# Fitting a minibinder to a bacterial lysozyme

The surface before us belongs to a lysozyme from Pseudomonadota. The binder covered a helical patch rich in alanine and other small side chains, with arginines at its edges and a loop alongside. The structures were modelled, so every effect on binding is a prediction rather than a measurement.

The target: MKVSEDGRALIRRFEGLALRAYQDAAGVWTIGYGHTGEAARQGSSLGEADAEALLRSDLARFEEGVAERLLVPVDQNQFDALVSLAFNIGLAAFGRSTALRRLNAGDVVGAASAMTWWNKATVAGRKRTLPGLVRRRAAEAALFLSGPDYQLPVVATQSGSSCTSRSKVRKS

The starting binder, 84 residues long: MAEEFAEKFGPEEFEDLYKILSALVAGGDDDEVVSVRESISSLLRELLDYFERRADENPENAEIIAIIRRALSLEDLAKLRRLQ

Predicted complex (target, then binder):
Amino acid sequence: MKVSEDGRALIRRFEGLALRAYQDAAGVWTIGYGHTGEAARQGSSLGEADAEALLRSDLARFEEGVAERLLVPVDQNQFDALVSLAFNIGLAAFGRSTALRRLNAGDVVGAASAMTWWNKATVAGRKRTLPGLVRRRAAEAALFLSGPDYQLPVVATQSGSSCTSRSKVRKS
Amino acid sequence: MAEEFAEKFGPEEFEDLYKILSALVAGGDDDEVVSVRESISSLLRELLDYFERRADENPENAEIIAIIRRALSLEDLAKLRRLQ
């Protein structure tokens, strides 16, 4: 499964575009849409078409990595949102996430809730909520919940028992 | 329509809807975010009516009503924020 144009547009919006290599706050060379590989060297530049191609190349690993970890079917909007999340937090963190665990248990609403938790970074030695991550997580959760015609998650991913498994575990 | 969701959702699912709505409100007013926020709020208003009519049928219903009321209060404040 591959990210759609809508999914790529969301990722481009939050990663931003750099046509000339720069160093981020941690000193990491970065170019294009968040690329930190060999193309991201001091003095490097690239055109917008090359930045897009680089993004598509970078996404291939995340598309494969997200797809490999899914145990339930997802629609295109859900896949796009999950890849956008994994691209930002990393496949290892995504693989260990409560969001993935809940989704694989059929708990779509709980998965969307847990996706929004990934909104902090270490700033001056302390974990702090970053407004930019809050905004990104909201857009990703909205896309994840947007099924065909922007129906609610239960309707968009409806299966007979999917949303009750977590609730039944907690009822006792 | 609300009956189908009420059969599938208990307090934990409504708490997750509250947390989602809180995160969408905090994420700003981009059109796609507001659209989903409004869809959730619309469903929650229908479910509030459903559960209020059945408040004494199940002890969990009082808890669900309280969660839904908190969630809808968040949306009301978000609308006031947009007017400022």
């Amino acid at each position: 499964m591959k990210v759609s144009e809508d999914g790529r547009a969301l990722i481009r919006r939050f990663e931003g575009l750099a046509l000339r290599a720069y160093q981020d706050a941690a000193g990491v060379w970065t170019i294009g849409y968040g690329h930190t590989g060999e193309a991201a060297r001091q003095g490097s530049s690239l055109g917008e078409a090359d930045a897009e191609a680089l993004l598509r190349s970078d996404l291939a690993r995340f598309e494969e990595g997200v797809a490999e970890r899914l145990l339930v079917p997802v629609d295109q909007n859900q896949f796009d949102a999950l890849v956008s999340l994994a691209f930002n937090i990393g496949l290892a963190a995504f693989g260990r996430s409560t969001a993935l665990r809940r989704l694989n248990a059929g708990d779509v609403v709980g998965a969307a809730s847990a996706m929004t938790w990934w909104n902090k970074a270490t700033v001056a030695g302390r974990k702090r909520t970053l407004p930019g991550l809050v905004r990104r997580r909201a857009a990703e959760a909205a896309l994840f919940l947007s099924g065909p015609d922007y129906q609610l998650p239960v309707v968009a991913t409806q299966s007979g028992s999917s949303c009750t498994s977590r609730s039944k575990v907690r009822k006792s | 329509m609300a009956e189908e969701f009420a059969e599938k959702f208990g307090p934990e699912e409504f708490e997750d809807l509250y947390k989602i709505l809180s995160a969408l409100v905090a994420g700003g007013d981009d059109d796609e975010v507001v659209s989903v926020r409004e869809s959730i709020s619309s469903l929650l208003r229908e479910l509030l009516d459903y559960f209020e009519r059945r408040a004494d049928e199940n002890p969990e219903n009082a808890e669900i009503i309280a969660i839904i009321r908190r969630a809808l209060s968040l949306e009301d404040l978000a609308k006031l924020r947009r007017l400022q």

A script chose the changes, always applying them to the best design so far.

## Trial 1

We begin in the binder's second helix, with Ile20→Val/Ala23→Thr. Ile20 had nestled among target Val109, Ala112, Ser113 and Leu145, while Ala23 met target Thr116. The predicted effect on binding was an impairment, so the starting design stayed.

Val20 kept only target Ala112 and Ser113, and Thr23 added target Ala138. Reduced packing or an awkward branched side chain at 23 might have been responsible, but neither change was isolated.

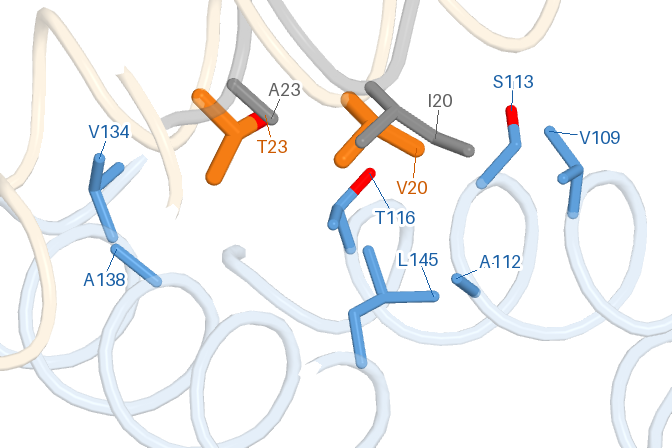
Ile20→Val/Ala23→Thr, with old side chains gray, new ones orange, and target residues including Val109, Ser113 and Thr116 blue. Here and below, any dashes link polar atoms that lie close in one sampled model; the discussion ignores those that don't recur across predictions.

## Trial 2

Next came Glu13→Thr/Ser35→Arg/Glu46→Val. Glu13 had grazed target Val109, Ser35 had grazed target Tyr150, and Glu46 had no lasting partner. For this variant, predicted binding grew stronger, and all three changes were carried forward.

The binder shifted. Thr13 settled against target Val109 as binder Phe9 left it, Arg35 brushed target Ser146, and Val46 remained free. Threonine's methyl group may suit a valine neighbour better than a carboxylate does, though the credit cannot be divided.

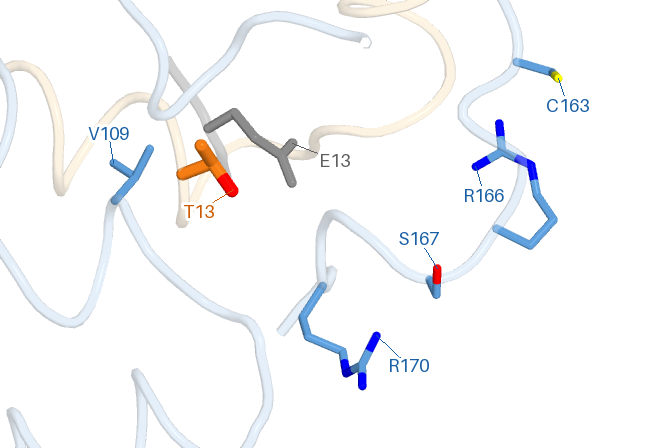
Glu13→Thr, with target Val109, Cys163 and Arg166.

## Trial 3

In Glu4→Arg/Lys19→Ala, the glutamate had made no steady contact, and the lysine had only skimmed target Ser113. The computation gave far weaker binding, and the pair was dropped.

The variant could not be placed reliably on the target. The sparse original contacts do not explain so large a loss.

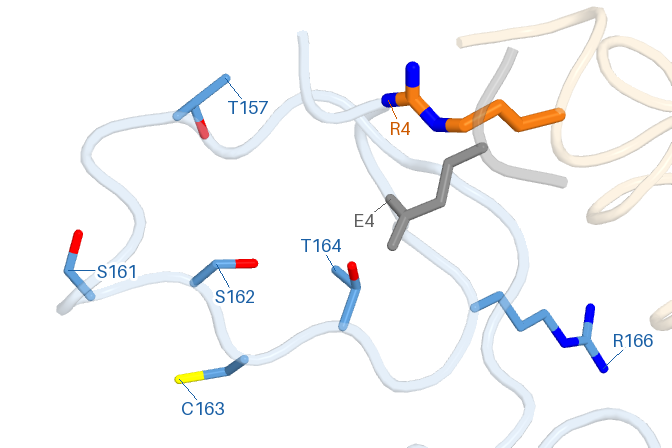
Glu4→Arg, with target Thr157, Cys163 and Arg166.

## Trial 4

Glu4→His/Lys19→Arg/Arg35→Tyr revisited those two positions and added Arg35, which had lightly touched target Ser146. Against the best design so far, it was predicted to tie on binding and was not kept.

The pose moved, with Arg19 still skimming target Ser113 and neither His4 nor Tyr35 finding a regular partner. Apparently little was gained or surrendered.

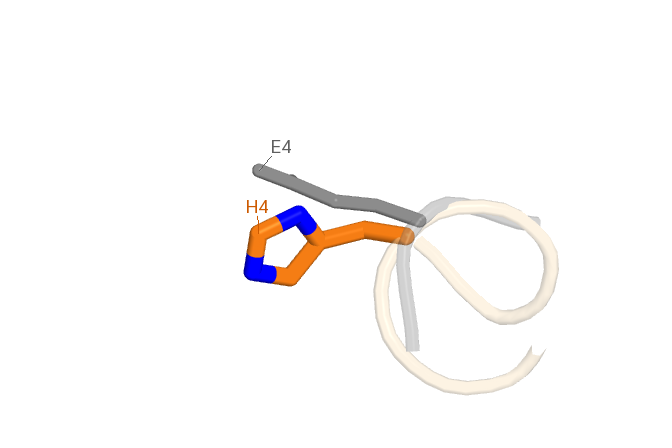
Glu4→His, with the old binder laid onto the new pose and no target residue close enough to draw.

## Trial 5

Now consider Val36→Met/Glu63→Arg. Val36, in the third helix, had rested on target Ala142 and Leu145; Glu63, in the fourth, had no stable contact. The modelled effect on binding was an improvement, and both changes were adopted.

In a shifted pose, Met36 kept both partners and reached target Ser146, while Arg63 stayed unengaged. A longer, flexible side chain may fit this shallow surface, but the accompanying charge reversal could also have mattered.

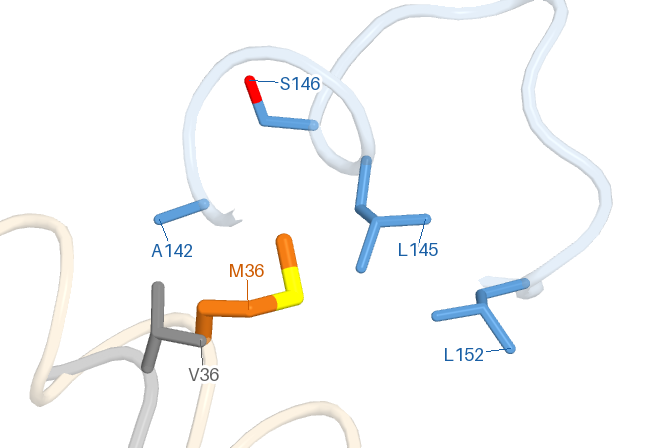
Val36→Met, with target Ala142, Leu145 and Ser146.

## Trial 6

Then came Met1→Ser/Asp16→Asn/Lys19→Glu. Met1 had leaned on target Cys163, and Lys19 had brushed target Ser113. Asp16 had a salt bridge to target Arg102 and a hydrogen bond to target Ser113, but lay near the target's like-charged Asp107. Predicted binding strength persisted, and nothing was carried forward.

Ser1 lost its contact. Asn16 kept its packing but shed both polar links and the repulsion, while Glu19 hydrogen-bonded to target Ser113 and Trp117. Gains and losses plausibly cancelled.

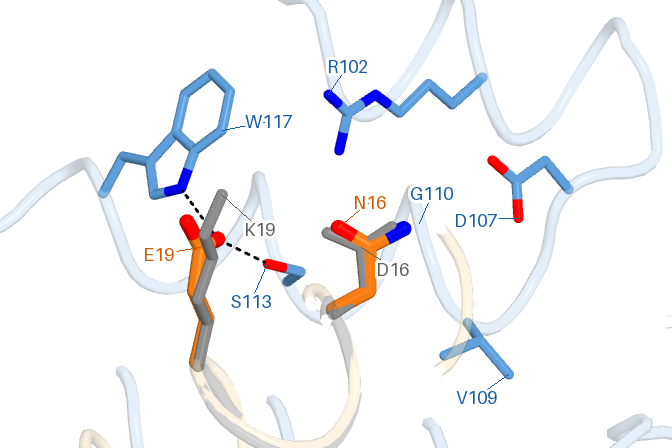
Asp16→Asn/Lys19→Glu, with target Arg102, Asp107, Ser113 and Trp117.

## Trial 7

Leu17→Phe/Gly27→Leu/Leu43→Phe enlarged three residues. Leu17 had lain against target Val109 and Leu152, and Leu43 against target Leu152 and Pro153. Gly27 had just reached target Val134, Arg135 and Ala138. Computed binding was far weaker, and the variant was discarded.

The binder sat differently altogether: Phe17 met target Ala138, Leu27 met target Tyr150, and Phe43 lost contact. The original arrangement probably could not accommodate all that bulk.

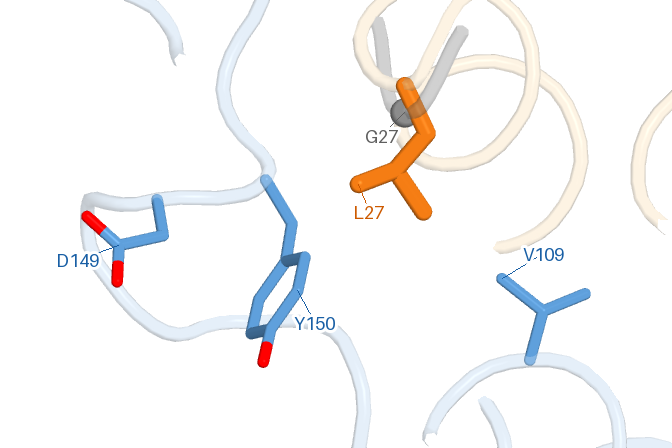
Gly27→Leu, with the old binder laid onto the new pose, beside target Val109, Asp149 and Tyr150.

## Trial 8

Leu17→Phe/Ser39→Glu repeated one of those changes and replaced a serine that had grazed target Pro153. Against the best design so far, the prediction was a tie, so neither was retained.

Phe17 held target Val109 but lost target Leu152, and Glu39 brushed target Val154. Phenylalanine at 17 therefore seems unlikely to explain the previous loss alone.

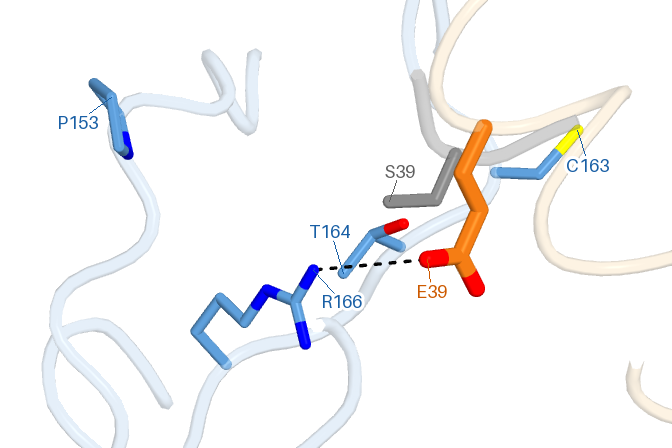
Ser39→Glu, with target Pro153, Cys163 and Arg166.

## Trial 9

In Met1→Leu/Glu32→Asp/Leu43→Ala, the old target partners were Cys163 for the methionine, Arg13 for the glutamate, and Leu152 and Pro153 for the leucine. The expected effect on binding was a wash, and the design stood.

Leu1 moved to target Gln158, Asp32 preserved the salt bridge to target Arg13, and Ala43 still touched target Leu152. Enough of the same chemistry evidently survived.

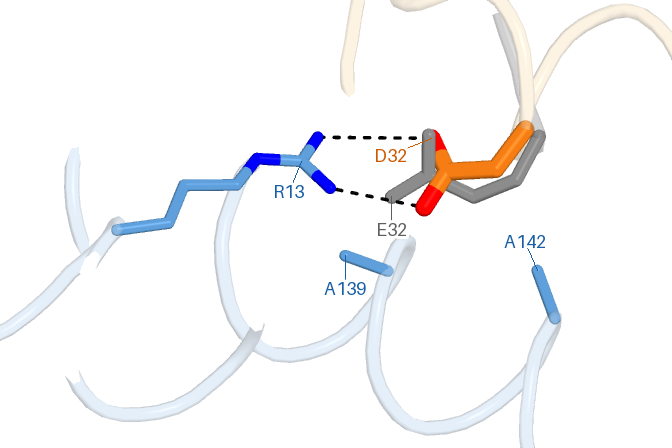
Glu32→Asp, with target Arg13, Ala139 and Ala142.

## Trial 10

Lys8→Arg/Met36→Phe replaced an unengaged lysine and the methionine lying across target Ala142, Leu145 and Ser146. Predicted binding strength shrank, and the pair was set aside.

Phe36 lost target Ser146, while Arg8 hydrogen-bonded to the backbone of target Asp149. Binder Phe9, Ile40 and Leu43 also picked up target Tyr150. Notice that new contacts did not ensure improvement; perhaps the rigid ring forced a poorer fit, although it was not tested alone.

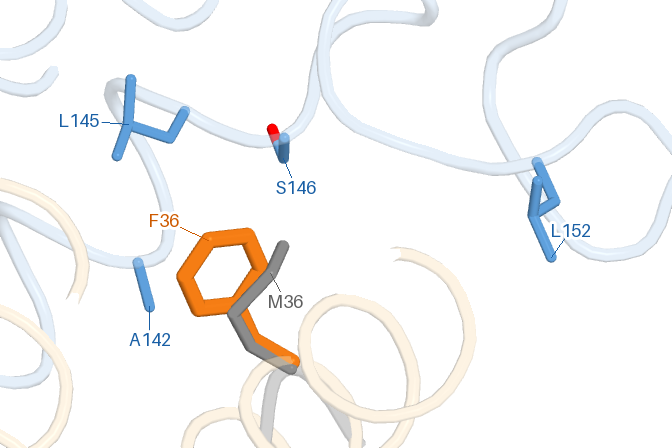
Met36→Phe, with target Ala142, Leu145 and Ser146.

## Trial 11

With Lys19→Leu/Val46→Asn, the old residues had only glancing contacts, on target Ser113 and Val155 respectively. Computed binding was essentially unaltered, and neither change stayed.

Leu19 still skimmed target Ser113, and Asn46 had no consistent partner. Both positions seemed peripheral.

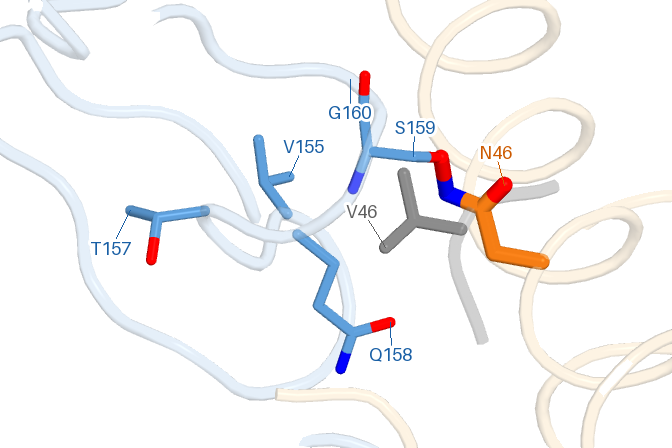
Val46→Asn, with target Val155, Thr157 and Gln158.

## Trial 12

Next was Ser22→Lys/Met36→Val/Leu43→Phe. Ser22 had been free, Met36 had covered target Ala142, Leu145 and Ser146, and Leu43 target Leu152 and Pro153. In modelled binding, the variant roughly tied with the best design so far, which remained.

Lys22 found no partner, Val36 kept only target Ala142, and Phe43 only target Leu152. Binder Glu32 also lost its salt bridge. These thinner contacts do not explain the tie, which cautions against crediting methionine alone for trial 5.

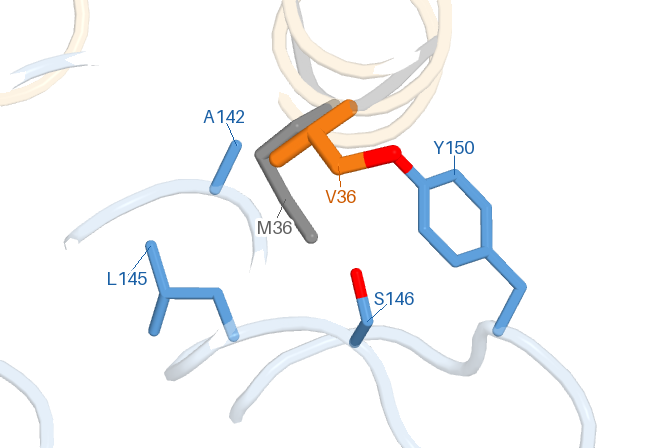
Met36→Val, with the old binder laid onto the new pose, beside target Ala142, Leu145 and Ser146.

## Trial 13

Lys8→Ile/Asp30→Ala removed two charges. Lys8 had no steady partner, whereas Asp30, in the loop between the second and third helices, had formed a salt bridge with target Arg135. The predicted effect on binding was a large impairment, and both changes were rejected.

No dependable bound arrangement emerged. Losing the bridge is the likelier cause, though position 8 changed too.

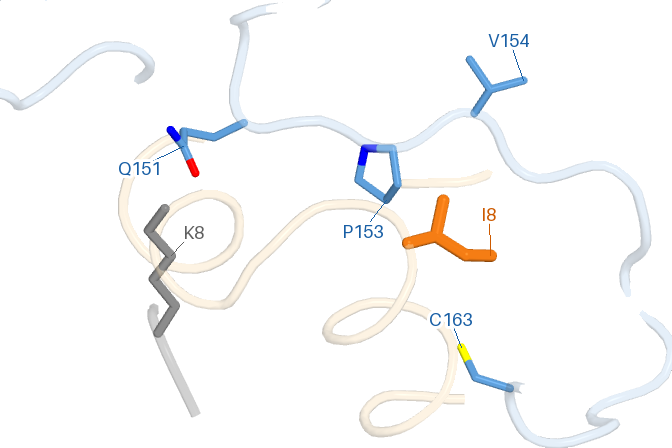
Lys8→Ile, with the variant laid onto the earlier design's pose, beside target Gln151, Pro153 and Val154.

## Trial 14

Met36→Ile/Leu43→Phe returned to the residues covering target Ala142, Leu145 and Ser146, and target Leu152 and Pro153. Predicted binding strength held about level, so the design was left alone.

Ile36 retained methionine's partners, and Phe43 kept target Leu152. Binder Glu32 parted from target Arg13, and binder Val33 from target Ala139. Another aliphatic side chain apparently served at 36.

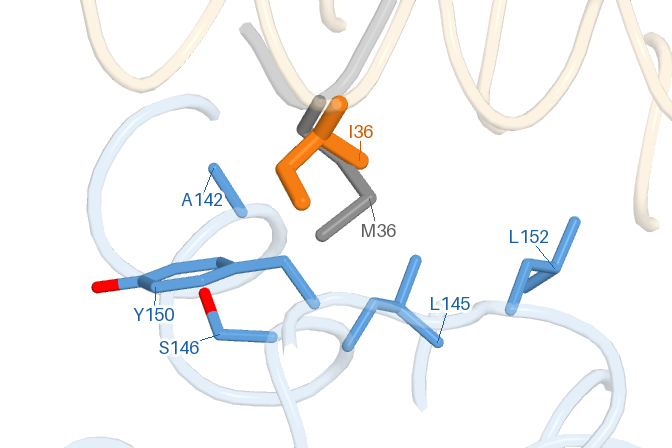
Met36→Ile, with target Ala142, Leu145 and Ser146.

## Trial 15

In Ile20→Thr/Arg45→Lys, the isoleucine had sat among target Val109, Ala112, Ser113 and Leu145, while the arginine had no lasting contact. Binding was computed to be about the same, and the changes were not adopted.

Thr20 exchanged that packing for a hydrogen bond to the backbone of target Ser113, while binder Asp16 lost its bond to that serine. The new bond may have compensated, so a smaller residue at 20 cannot by itself explain trial 1.

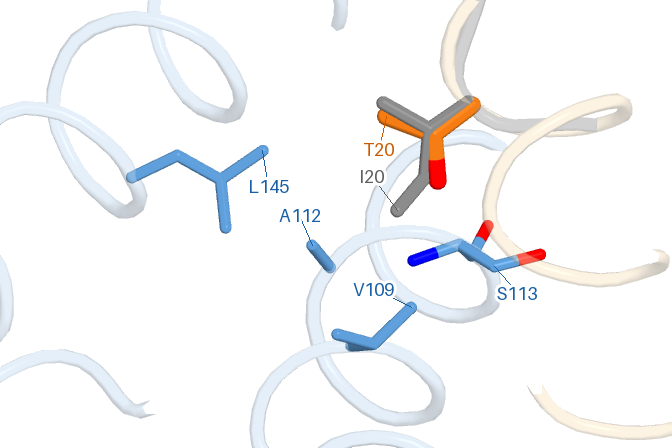
Ile20→Thr, with target Val109, Ala112, Ser113 and Leu145.

## What this target wants

The best design overall came from trial 5. It carried Glu13→Thr/Ser35→Arg/Val36→Met/Glu46→Val/Glu63→Arg and was predicted to bind better than the start, with a confidently modelled interface.

Its sequence: MAEEFAEKFGPETFEDLYKILSALVAGGDDDEVVRMRESISSLLRVLLDYFERRADENPENARIIAIIRRALSLEDLAKLRRLQ

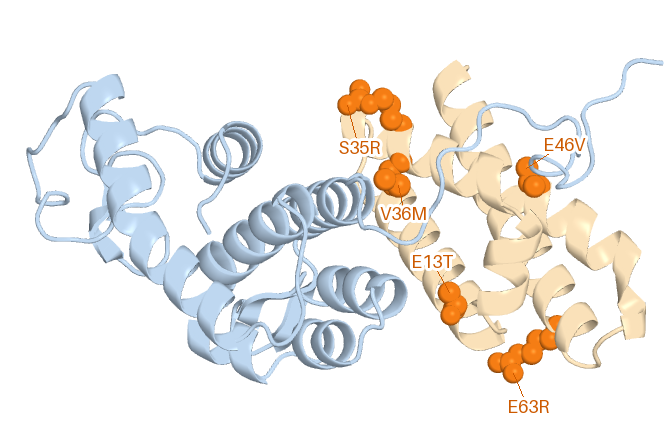
The whole final complex, with the target pale blue, the binder pale orange, and side chains that differ from the start as orange spheres.

The predictions favor a largely nonpolar face on the binder's second and third helices. Binder Thr13, Leu17 and Ile20 gathered around target Val109, binder Leu24 and Val33 covered target Ala138, and binder Phe5, Ile40 and Leu43 met target Leu152. At binder position 36, facing target Ala142, they favor an aliphatic residue: variants with methionine, isoleucine or valine fared comparably, while the one with phenylalanine did worse.

Around that face, they favor acidic residues opposite the target's arginines, especially binder Asp30 against target Arg135. The bridges from binder Asp16 and Glu32 seemed more dispensable, and binder position 43 tolerated both alanine and phenylalanine.

Finally, they argue against bulk at binder Gly27, the chief suspect in trial 7 because its companion changes were each tolerated elsewhere. They also disfavor Glu4→Arg/Lys19→Ala, Lys8→Ile/Asp30→Ala and, less severely, Ile20→Val/Ala23→Thr. Since every change travelled with others, each single-position lesson remains an inference.